# Side-chain substitutions in an antibody Fv against a TIGR02450 family Trp-rich protein

This site on a bacterial TIGR02450 family Trp-rich protein poses a mixed chemical problem. Its strands and loops expose backbone groups, charges and aromatic rings side by side, so a binder has to cover nonpolar surface while supplying partners for the polar groups it buries.

Target sequence: MRQRPRSRITPPRPPRPPNRFSRLKLPGSKWTALQPQNQEKHFVVHDWVETQSEELEIEAIQSHRFYKIHWKALKNADKWQMGWH

Starting Fv: VH: EVQLVESGGGLVQPGGSLRLSCVASGFTFSKSQMNWVRQAPGKGLEWLSYILPYGNDTYYADSVKGRFTISRDNAKNSMYLQMNSLRAEDTAVYYCVRADIFEVVSVKVQIIASWGQGTLVTVSS VL: DIVMTQSPLSLPVTPGEPASISCRSSQSLLNDGINLLDWYLQKPGQSPQLLIYLASNRFSGVPDRFSGSGSGTDFTLKISRVEAEDVGVYYCMQARDFYTFGQGTRLEIK

This is the structural model for those sequences.
Amino acid sequence: MRQRPRSRITPPRPPRPPNRFSRLKLPGSKWTALQPQNQEKHFVVHDWVETQSEELEIEAIQSHRFYKIHWKALKNADKWQMGWH
Amino acid sequence: EVQLVESGGGLVQPGGSLRLSCVASGFTFSKSQMNWVRQAPGKGLEWLSYILPYGNDTYYADSVKGRFTISRDNAKNSMYLQMNSLRAEDTAVYYCVRADIFEVVSVKVQIIASWGQGTLVTVSS
Amino acid sequence: DIVMTQSPLSLPVTPGEPASISCRSSQSLLNDGINLLDWYLQKPGQSPQLLIYLASNRFSGVPDRFSGSGSGTDFTLKISRVEAEDVGVYYCMQARDFYTFGQGTRLEIK
């Protein structure tokens, strides 16, 4: 009497769903970097770089330093979480 | 010309409360990071709190967290510091302070550059 | 928390001579090529005023006898020739993690 071993390929981890947000509500929104660089974890979105731009100016609230990012970068839930956590 | 004018200082007993005000002019107040900094008599400078221009988000130094509340009223170009549970060690000159955005080598950073004249708070029996 | 340490705490200087003030942080203030360290002067009876921002940049109206240098954890403010109007307390301030001032260096004319 033999037990058959179960043969299974480990499935890849499911991708995290993208963050959902309104582009019109991005100015003033709060964000947490989940893979922080330079120990900069918490950010606030200031404004669009210019009218009809797809880039945002964001500020790291601890260092007070500004960065430019493409607004779609915030959709990546492996790198960004809405709110300060 | 940037002007920051503090008011509301005075003598208060330990455990008491006091509300400081700062009236600003000469810049776009609603887009500026605003701060409170204090200096005890004969001592150095201590940063206490700031308030961001969007959403009224706030941060506090550990020495005042839970006792002090920063707020702003953009329609009045004014910032406030509500101070509760005051202690003798809170005796200081309190400065209203504005950060402005400076650019160096294509990098923008908030830099504390404008200071009011200060208002004295004395916490004593 | 980032601790800022200045030395000396008291600096008597003969007019016309150079002065040097040291500022050391407990953690690196270097942020992707930018040193988040500012210098302020508080003259007697006055509010603080900005002298140097981001380690080495003179603020508008600051005389060129003032210069800032250093990177990471060690920073220096230099005055090439001290004048009577330079009397006051000098503060460094870290801006990498909110704000922390050094304890101050009192510059006096002997």

All structures and outcomes here are computational predictions, judged at the interface, with nothing measured. Binder residues carry HC (heavy chain) or LC (light chain), and unprefixed residues are the target's. Numbering runs sequentially along each chain. The parent sequence is the best design at the time of each trial.

## Trial 1: HC Tyr54Asn + HC Lys108Ser

HC Tyr54 in CDR-H2 rests against Gly28 and His46. HC Lys108 in CDR-H3 forms a salt bridge with Glu57 and meets Phe66 through packing and a backbone hydrogen bond. When both substitutions go into the binder, predicted affinity falls sharply. The variant cannot be placed reliably, so its contacts are unknown, though losing the ring or the charge plausibly matters. The starting design remains the parent.

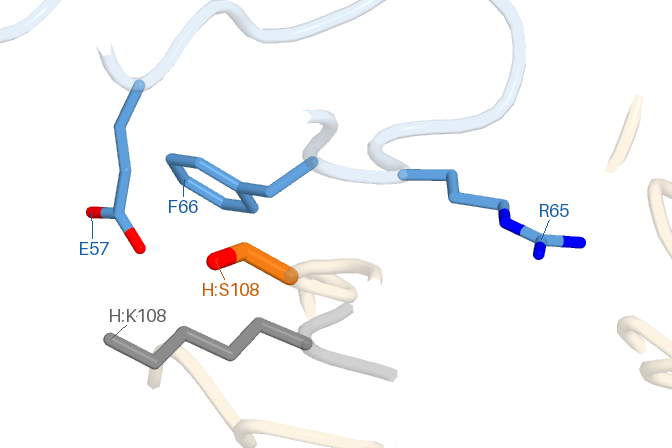
HC Lys108Ser, overlaid on the parent's pose near Glu57, Arg65 and Phe66, with the old side chain gray, the new one orange and target residues blue. In every panel, a dashed line is a polar contact in that particular model; a bond that most other predictions lack is treated as absent in the text.

## Trial 2: HC Gln110Arg + LC Ile34Val

HC Gln110 in CDR-H3 lies against His64 and Phe66, pairing backbones with His64, while LC Ile34 in CDR-L1 grazes Arg65. Where these substitutions are made, modelled affinity climbs. HC Arg110 keeps those contacts and adds a salt bridge to Glu59. LC Val34 settles against Arg65, which loses its salt bridge to LC Asp32. Reaching Glu59 is a likely benefit, though neither change is isolated. Both carry forward.

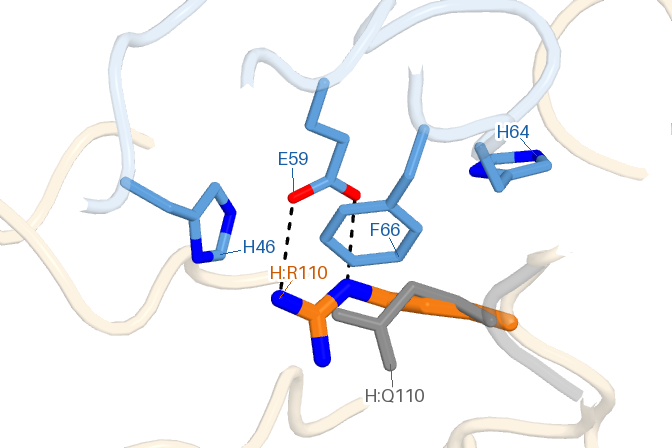
HC Gln110Arg beside His46, Glu59, His64 and Phe66.

## Trial 3: HC Asp57Tyr + LC Arg96Phe

HC Asp57 in CDR-H2 pairs with the charge of Lys30 and touches Trp84. LC Arg96 in CDR-L3 hydrogen-bonds to Gln39. Per the model, binding moves upward from the parent sequence. HC Tyr57 covers Lys30, Val44 and Trp84 and bonds to the Gly28 backbone, while LC Phe96 lies on Asn38 and Gln39. HC Tyr54 also gains hydrogen bonds to His46 and Glu59. Broader aromatic contact seems to outweigh the lost salt bridge, and both substitutions are kept.

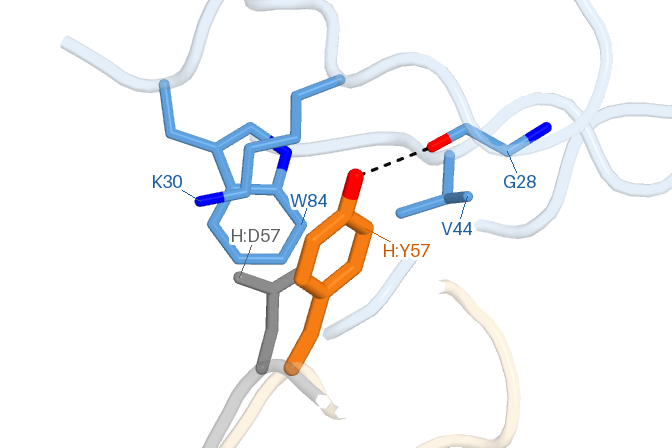
HC Asp57Tyr among Gly28, Lys30, Val44 and Trp84.

## Trial 4: HC Tyr59Ser + LC Gln27Leu

HC Tyr59 in CDR-H2 hydrogen-bonds to His42 and leans on Ile61 and Trp84. LC Gln27 in CDR-L1 skims Gln39. The pair weakens predicted binding. HC Ser59 makes no lasting contact, LC Leu27 stays peripheral, and HC Tyr54 loses its bond to Glu59. Either the short serine or an exposed leucine could be responsible. The parent stands.

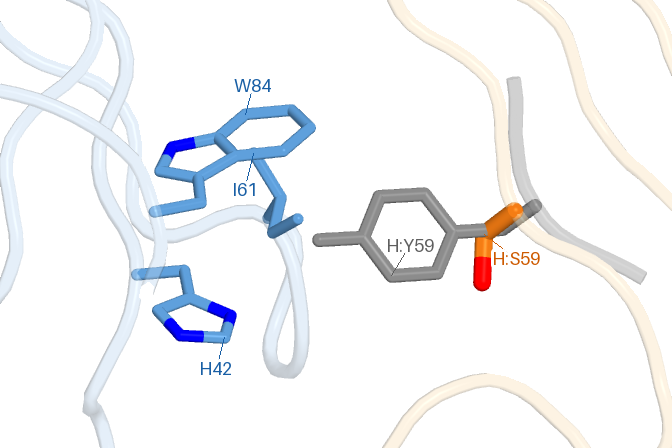
HC Tyr59Ser near His42, Ile61 and Trp84.

## Trial 5: HC Arg110Lys + LC Phe98Tyr

HC Arg110 holds Glu59, Phe66 and the His64 backbone. LC Phe98 in CDR-L3 rests on Gln62 and bonds through its backbone to Gln62 and His64. The binder bearing both changes is expected to engage the target less tightly than the parent does. Both new residues keep these contacts, so the direct interactions do not explain the drop, although HC Tyr54 loses its bonds to His46 and Glu59. Neither change is kept.

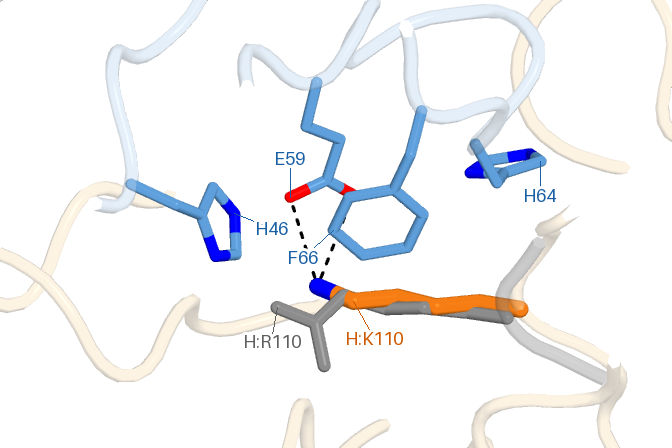
HC Arg110Lys with His46, Glu59, His64 and Phe66.

## Trial 6: HC Tyr59Lys + LC Val34Ile

HC Tyr59 contacts His42, Ile61 and Trp84, and LC Val34 now only brushes Arg65. When these substitutions go in, computed affinity holds. HC Lys59 finds no stable partner, and LC Ile34 remains marginal. The tyrosine's contacts therefore look dispensable, and their loss alone is unlikely to explain Trial 4. The parent is unchanged.

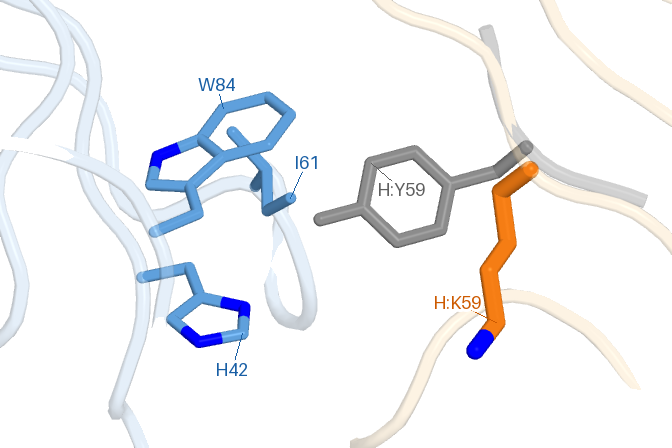
HC Tyr59Lys near His42, Ile61 and Trp84.

## Trial 7: HC Arg110Leu + LC Phe96Gln

HC Arg110 supplies the salt bridge to Glu59, and LC Phe96 covers Asn38 and Gln39. Where both are replaced, predicted affinity drops steeply. HC Leu110 retains the backbone bond and packs against His64 and Phe66, but offers Glu59 nothing. LC Gln96 only skims Gln62 and Ser63, and HC Tyr54 loses contacts too. An unpartnered carboxylate and lost ring packing may both contribute. The pair is discarded.

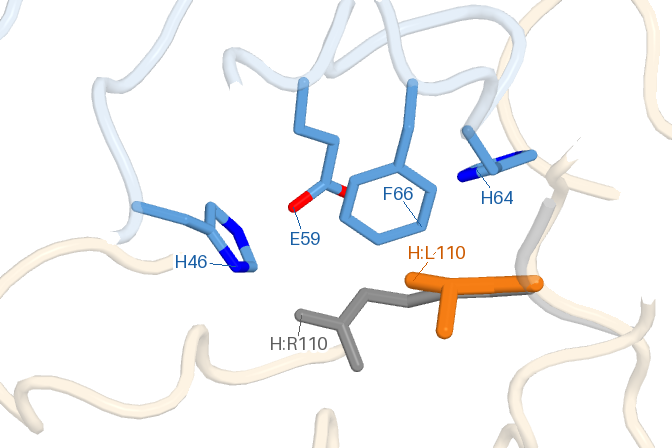
HC Arg110Leu beside His46, Glu59, His64 and Phe66.

## Trial 8: HC Leu52Gly + LC Leu36Ile

HC Leu52 in CDR-H2 sits against Ile61, and LC Leu36 in CDR-L1 against Ser63 and Arg65. Per the model, binding moves far downward. HC Gly52 loses hold of the target, LC Ile36 hardly reaches Arg65, and HC Tyr54 lets go of Val44 and His46. Glycine probably leaves a gap and loosens the loop, while isoleucine's branching may fit poorly. Both leucines stay.

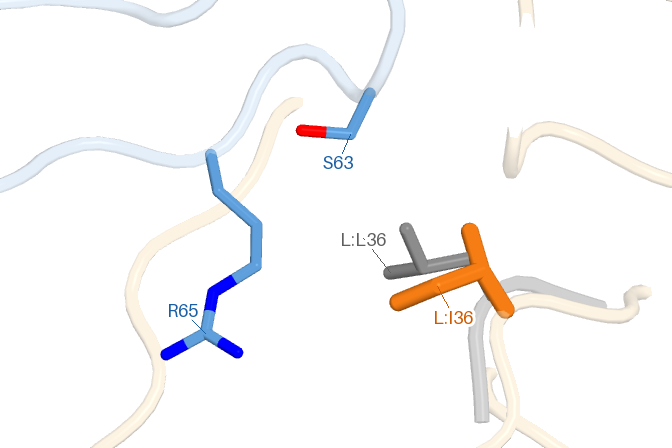
LC Leu36Ile next to Ser63 and Arg65.

## Trial 9: LC Asp32Ala + LC Leu36Val

In CDR-L1, LC Asp32 hydrogen-bonds to Asn38 and LC Leu36 touches Ser63 and Arg65. These substitutions weaken modelled binding. LC Ala32 bonds to Asn38 through its backbone, but LC Val36 has no persistent contact. As with isoleucine, a side chain branched close to the backbone seems to lack leucine's reach, though the alanine may share the cost. The parent stands.

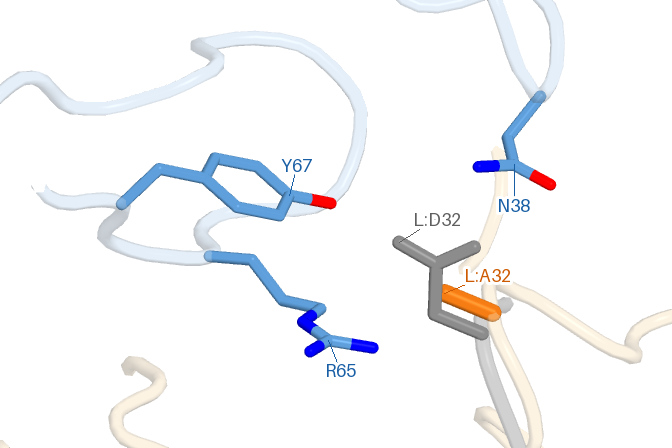
LC Asp32Ala with Asn38, Arg65 and Tyr67.

## Trial 10: HC Val109Ile + HC Arg110Asn

HC Val109 in CDR-H3 lies on His64 and Arg65, beside the salt bridge from HC Arg110 to Glu59. The binder bearing this pair is predicted to engage about as tightly as the parent. HC Ile109 keeps the same partners, while HC Asn110 hydrogen-bonds to Glu59 and retains Phe66 and the His64 backbone. A neutral donor may thus serve Glu59, unless the isoleucine masks a loss. The pair is not adopted.

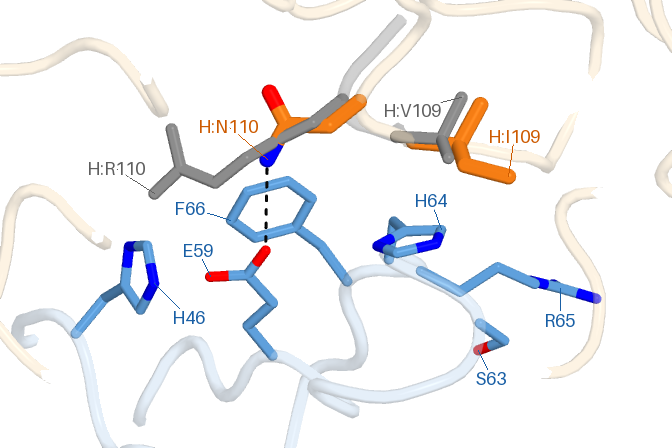
HC Val109Ile + HC Arg110Asn near Glu59, His64, Arg65 and Phe66.

## Trial 11: HC Gly55Lys + HC Val109Ile + LC Asp97Asn

HC Gly55 in CDR-H2 has no regular partner, HC Val109 touches His64 and Arg65, and LC Asp97 in CDR-L3 hydrogen-bonds to Gln62. When all three substitutions go in, predicted affinity rises. HC Lys55 grazes Gly28, the other two keep their partners, and HC Val107 regains Arg65. These small shifts do not clearly explain the gain, though fuller packing or a more positive charge may help. All three join the parent sequence.

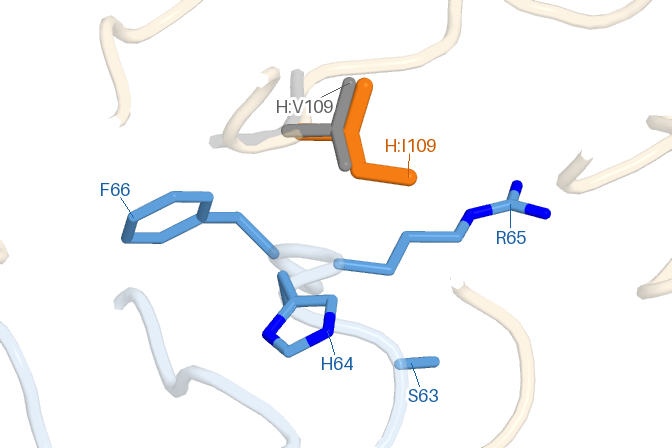
HC Val109Ile alongside Ser63, His64, Arg65 and Phe66.

## Trial 12: HC Tyr50Arg + HC Tyr57Thr + LC Leu30Arg

HC Tyr50 in CDR-H2 bonds to the Ile61 backbone, and HC Tyr57 spans Gly28, Lys30, Val44 and Trp84. LC Leu30 in CDR-L1 skims Asn38. Where these changes are made, computed affinity falls a long way. HC Arg50 keeps its bond and adds His64, LC Arg30 stays peripheral, and HC Thr57 reaches only Trp84. Lost aromatic coverage is a plausible cause, as is the cost of burying arginine. None is kept.

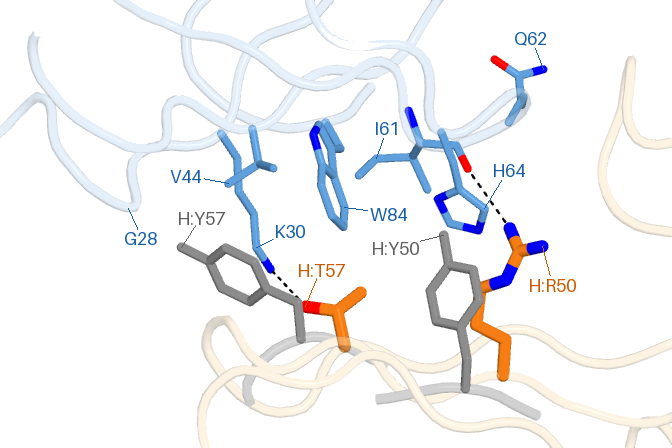
HC Tyr50Arg + HC Tyr57Thr among Gly28, Lys30, Val44, Ile61, His64 and Trp84.

## Trial 13: HC Arg110Gly + LC Tyr99Val

HC Arg110 contacts Glu59, His64 and Phe66, while LC Tyr99 in CDR-L3 packs and hydrogen-bonds with His64. Per the model, binding moves steeply downward. HC Gly110 keeps only the backbone bond, and LC Val99 makes no sustained contact. HC Gln33 and HC Tyr50 pick up His64, apparently without replacing what the larger side chains provide. The parent is retained.

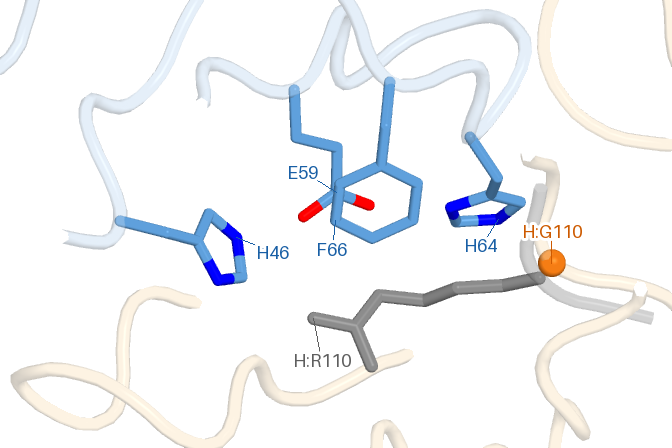
HC Arg110Gly with His46, Glu59, His64 and Phe66.

## Trial 14: LC Asn31His + LC Tyr99His

LC Asn31 in CDR-L1 rests on Asn38 and hydrogen-bonds to Glu40, Arg65 and Tyr67. LC Tyr99 holds His64. The pair greatly weakens predicted binding. LC His31 preserves the network, but LC His99 scarcely meets His64, and both HC Leu52 and LC Leu36 lose packing. The shorter ring at LC 99 may be at fault, consistent with Trial 13, or extra bulk at LC 31 may displace its neighbors. Neither carries forward.

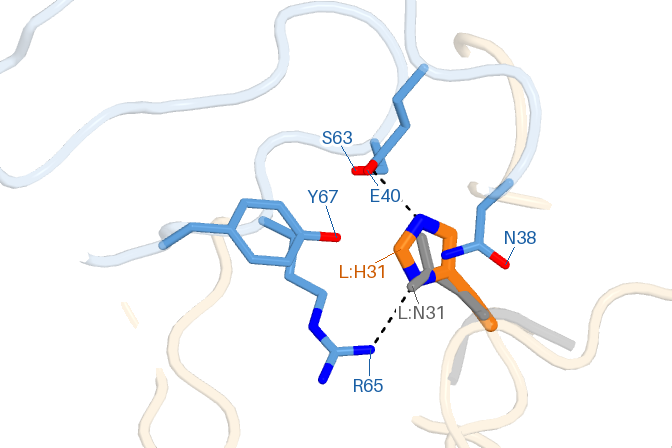
LC Asn31His among Asn38, Glu40, Ser63, Arg65 and Tyr67.

## Trial 15: HC Tyr50His + LC Asn31Trp

HC Tyr50 bonds to the Ile61 backbone, and LC Asn31 links Glu40, Arg65 and Tyr67. The binder bearing these substitutions is expected to engage far less tightly than the parent. HC His50 switches to His64. LC Trp31 lies against Gln37, Asn38 and Arg65, keeping only its backbone hydrogen bond to Arg65. The added packing seems a poor exchange for the lost polar bonds, and the parent stands.

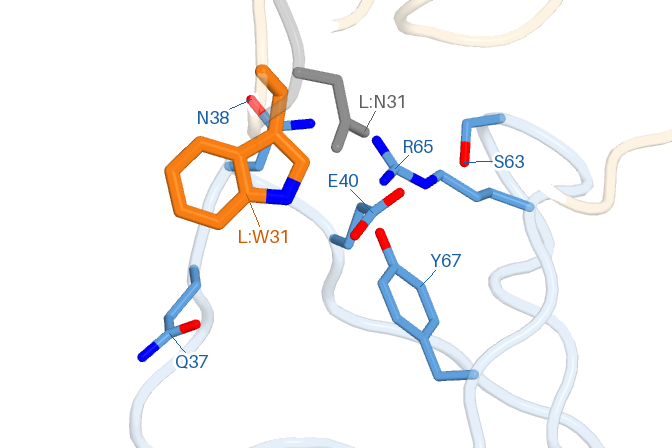
LC Asn31Trp near Gln37, Asn38, Glu40, Arg65 and Tyr67.

## The resulting design

The best design comes from Trial 11 and is predicted to bind far better than the start, with a confidently modelled interface. It carries HC Gly55Lys + HC Asp57Tyr + HC Val109Ile + HC Gln110Arg + LC Ile34Val + LC Arg96Phe + LC Asp97Asn.

Final Fv: VH: EVQLVESGGGLVQPGGSLRLSCVASGFTFSKSQMNWVRQAPGKGLEWLSYILPYKNYTYYADSVKGRFTISRDNAKNSMYLQMNSLRAEDTAVYYCVRADIFEVVSVKIRIIASWGQGTLVTVSS VL: DIVMTQSPLSLPVTPGEPASISCRSSQSLLNDGVNLLDWYLQKPGQSPQLLIYLASNRFSGVPDRFSGSGSGTDFTLKISRVEAEDVGVYYCMQAFNFYTFGQGTRLEIK

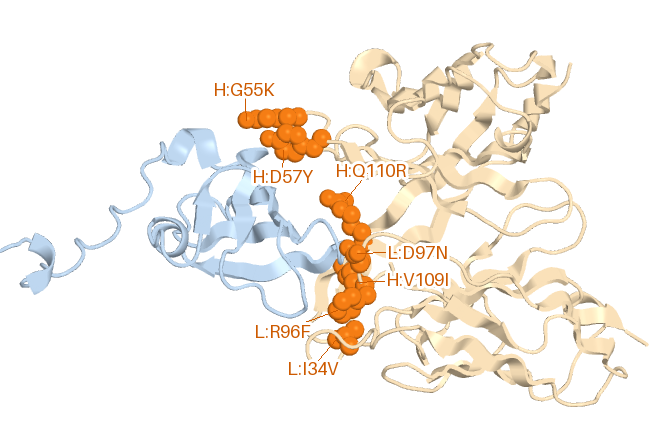
The final complex, with the target pale blue, the binder pale orange and side chains that differ from the start as orange spheres.

## What this target wants from a binder

Because every trial combines substitutions, preferences at single positions are inferences. The predictions favor backbone pairing along target residues 62 to 66, supplied by HC Lys108, HC Arg110 and LC Phe98. They also favor partners for the nearby acids: lysine at HC 108 for Glu57, and a hydrogen-bond donor at HC 110 that reaches Glu59. Arginine serves there and asparagine may, but the lysine variant suggests that a salt bridge is no guarantee.

Around this core, the predictions favor aromatic rings: HC Tyr54 at His46, HC Tyr57 across Lys30, Val44 and Trp84, LC Phe96 on Asn38 and Gln39, and LC Tyr99 at His64. HC Tyr50 bonds to the Ile61 backbone, leucines fit HC 52 and LC 36, and a compact amide suits LC 31. Valine or isoleucine fits HC 109, and HC 59 tolerates lysine.

The changes to avoid, on these predictions, are shrinking those aromatic side chains, leaving Glu59 without a polar partner at HC 110, placing glycine at HC 52, putting valine or isoleucine at LC 36, and enlarging LC 31.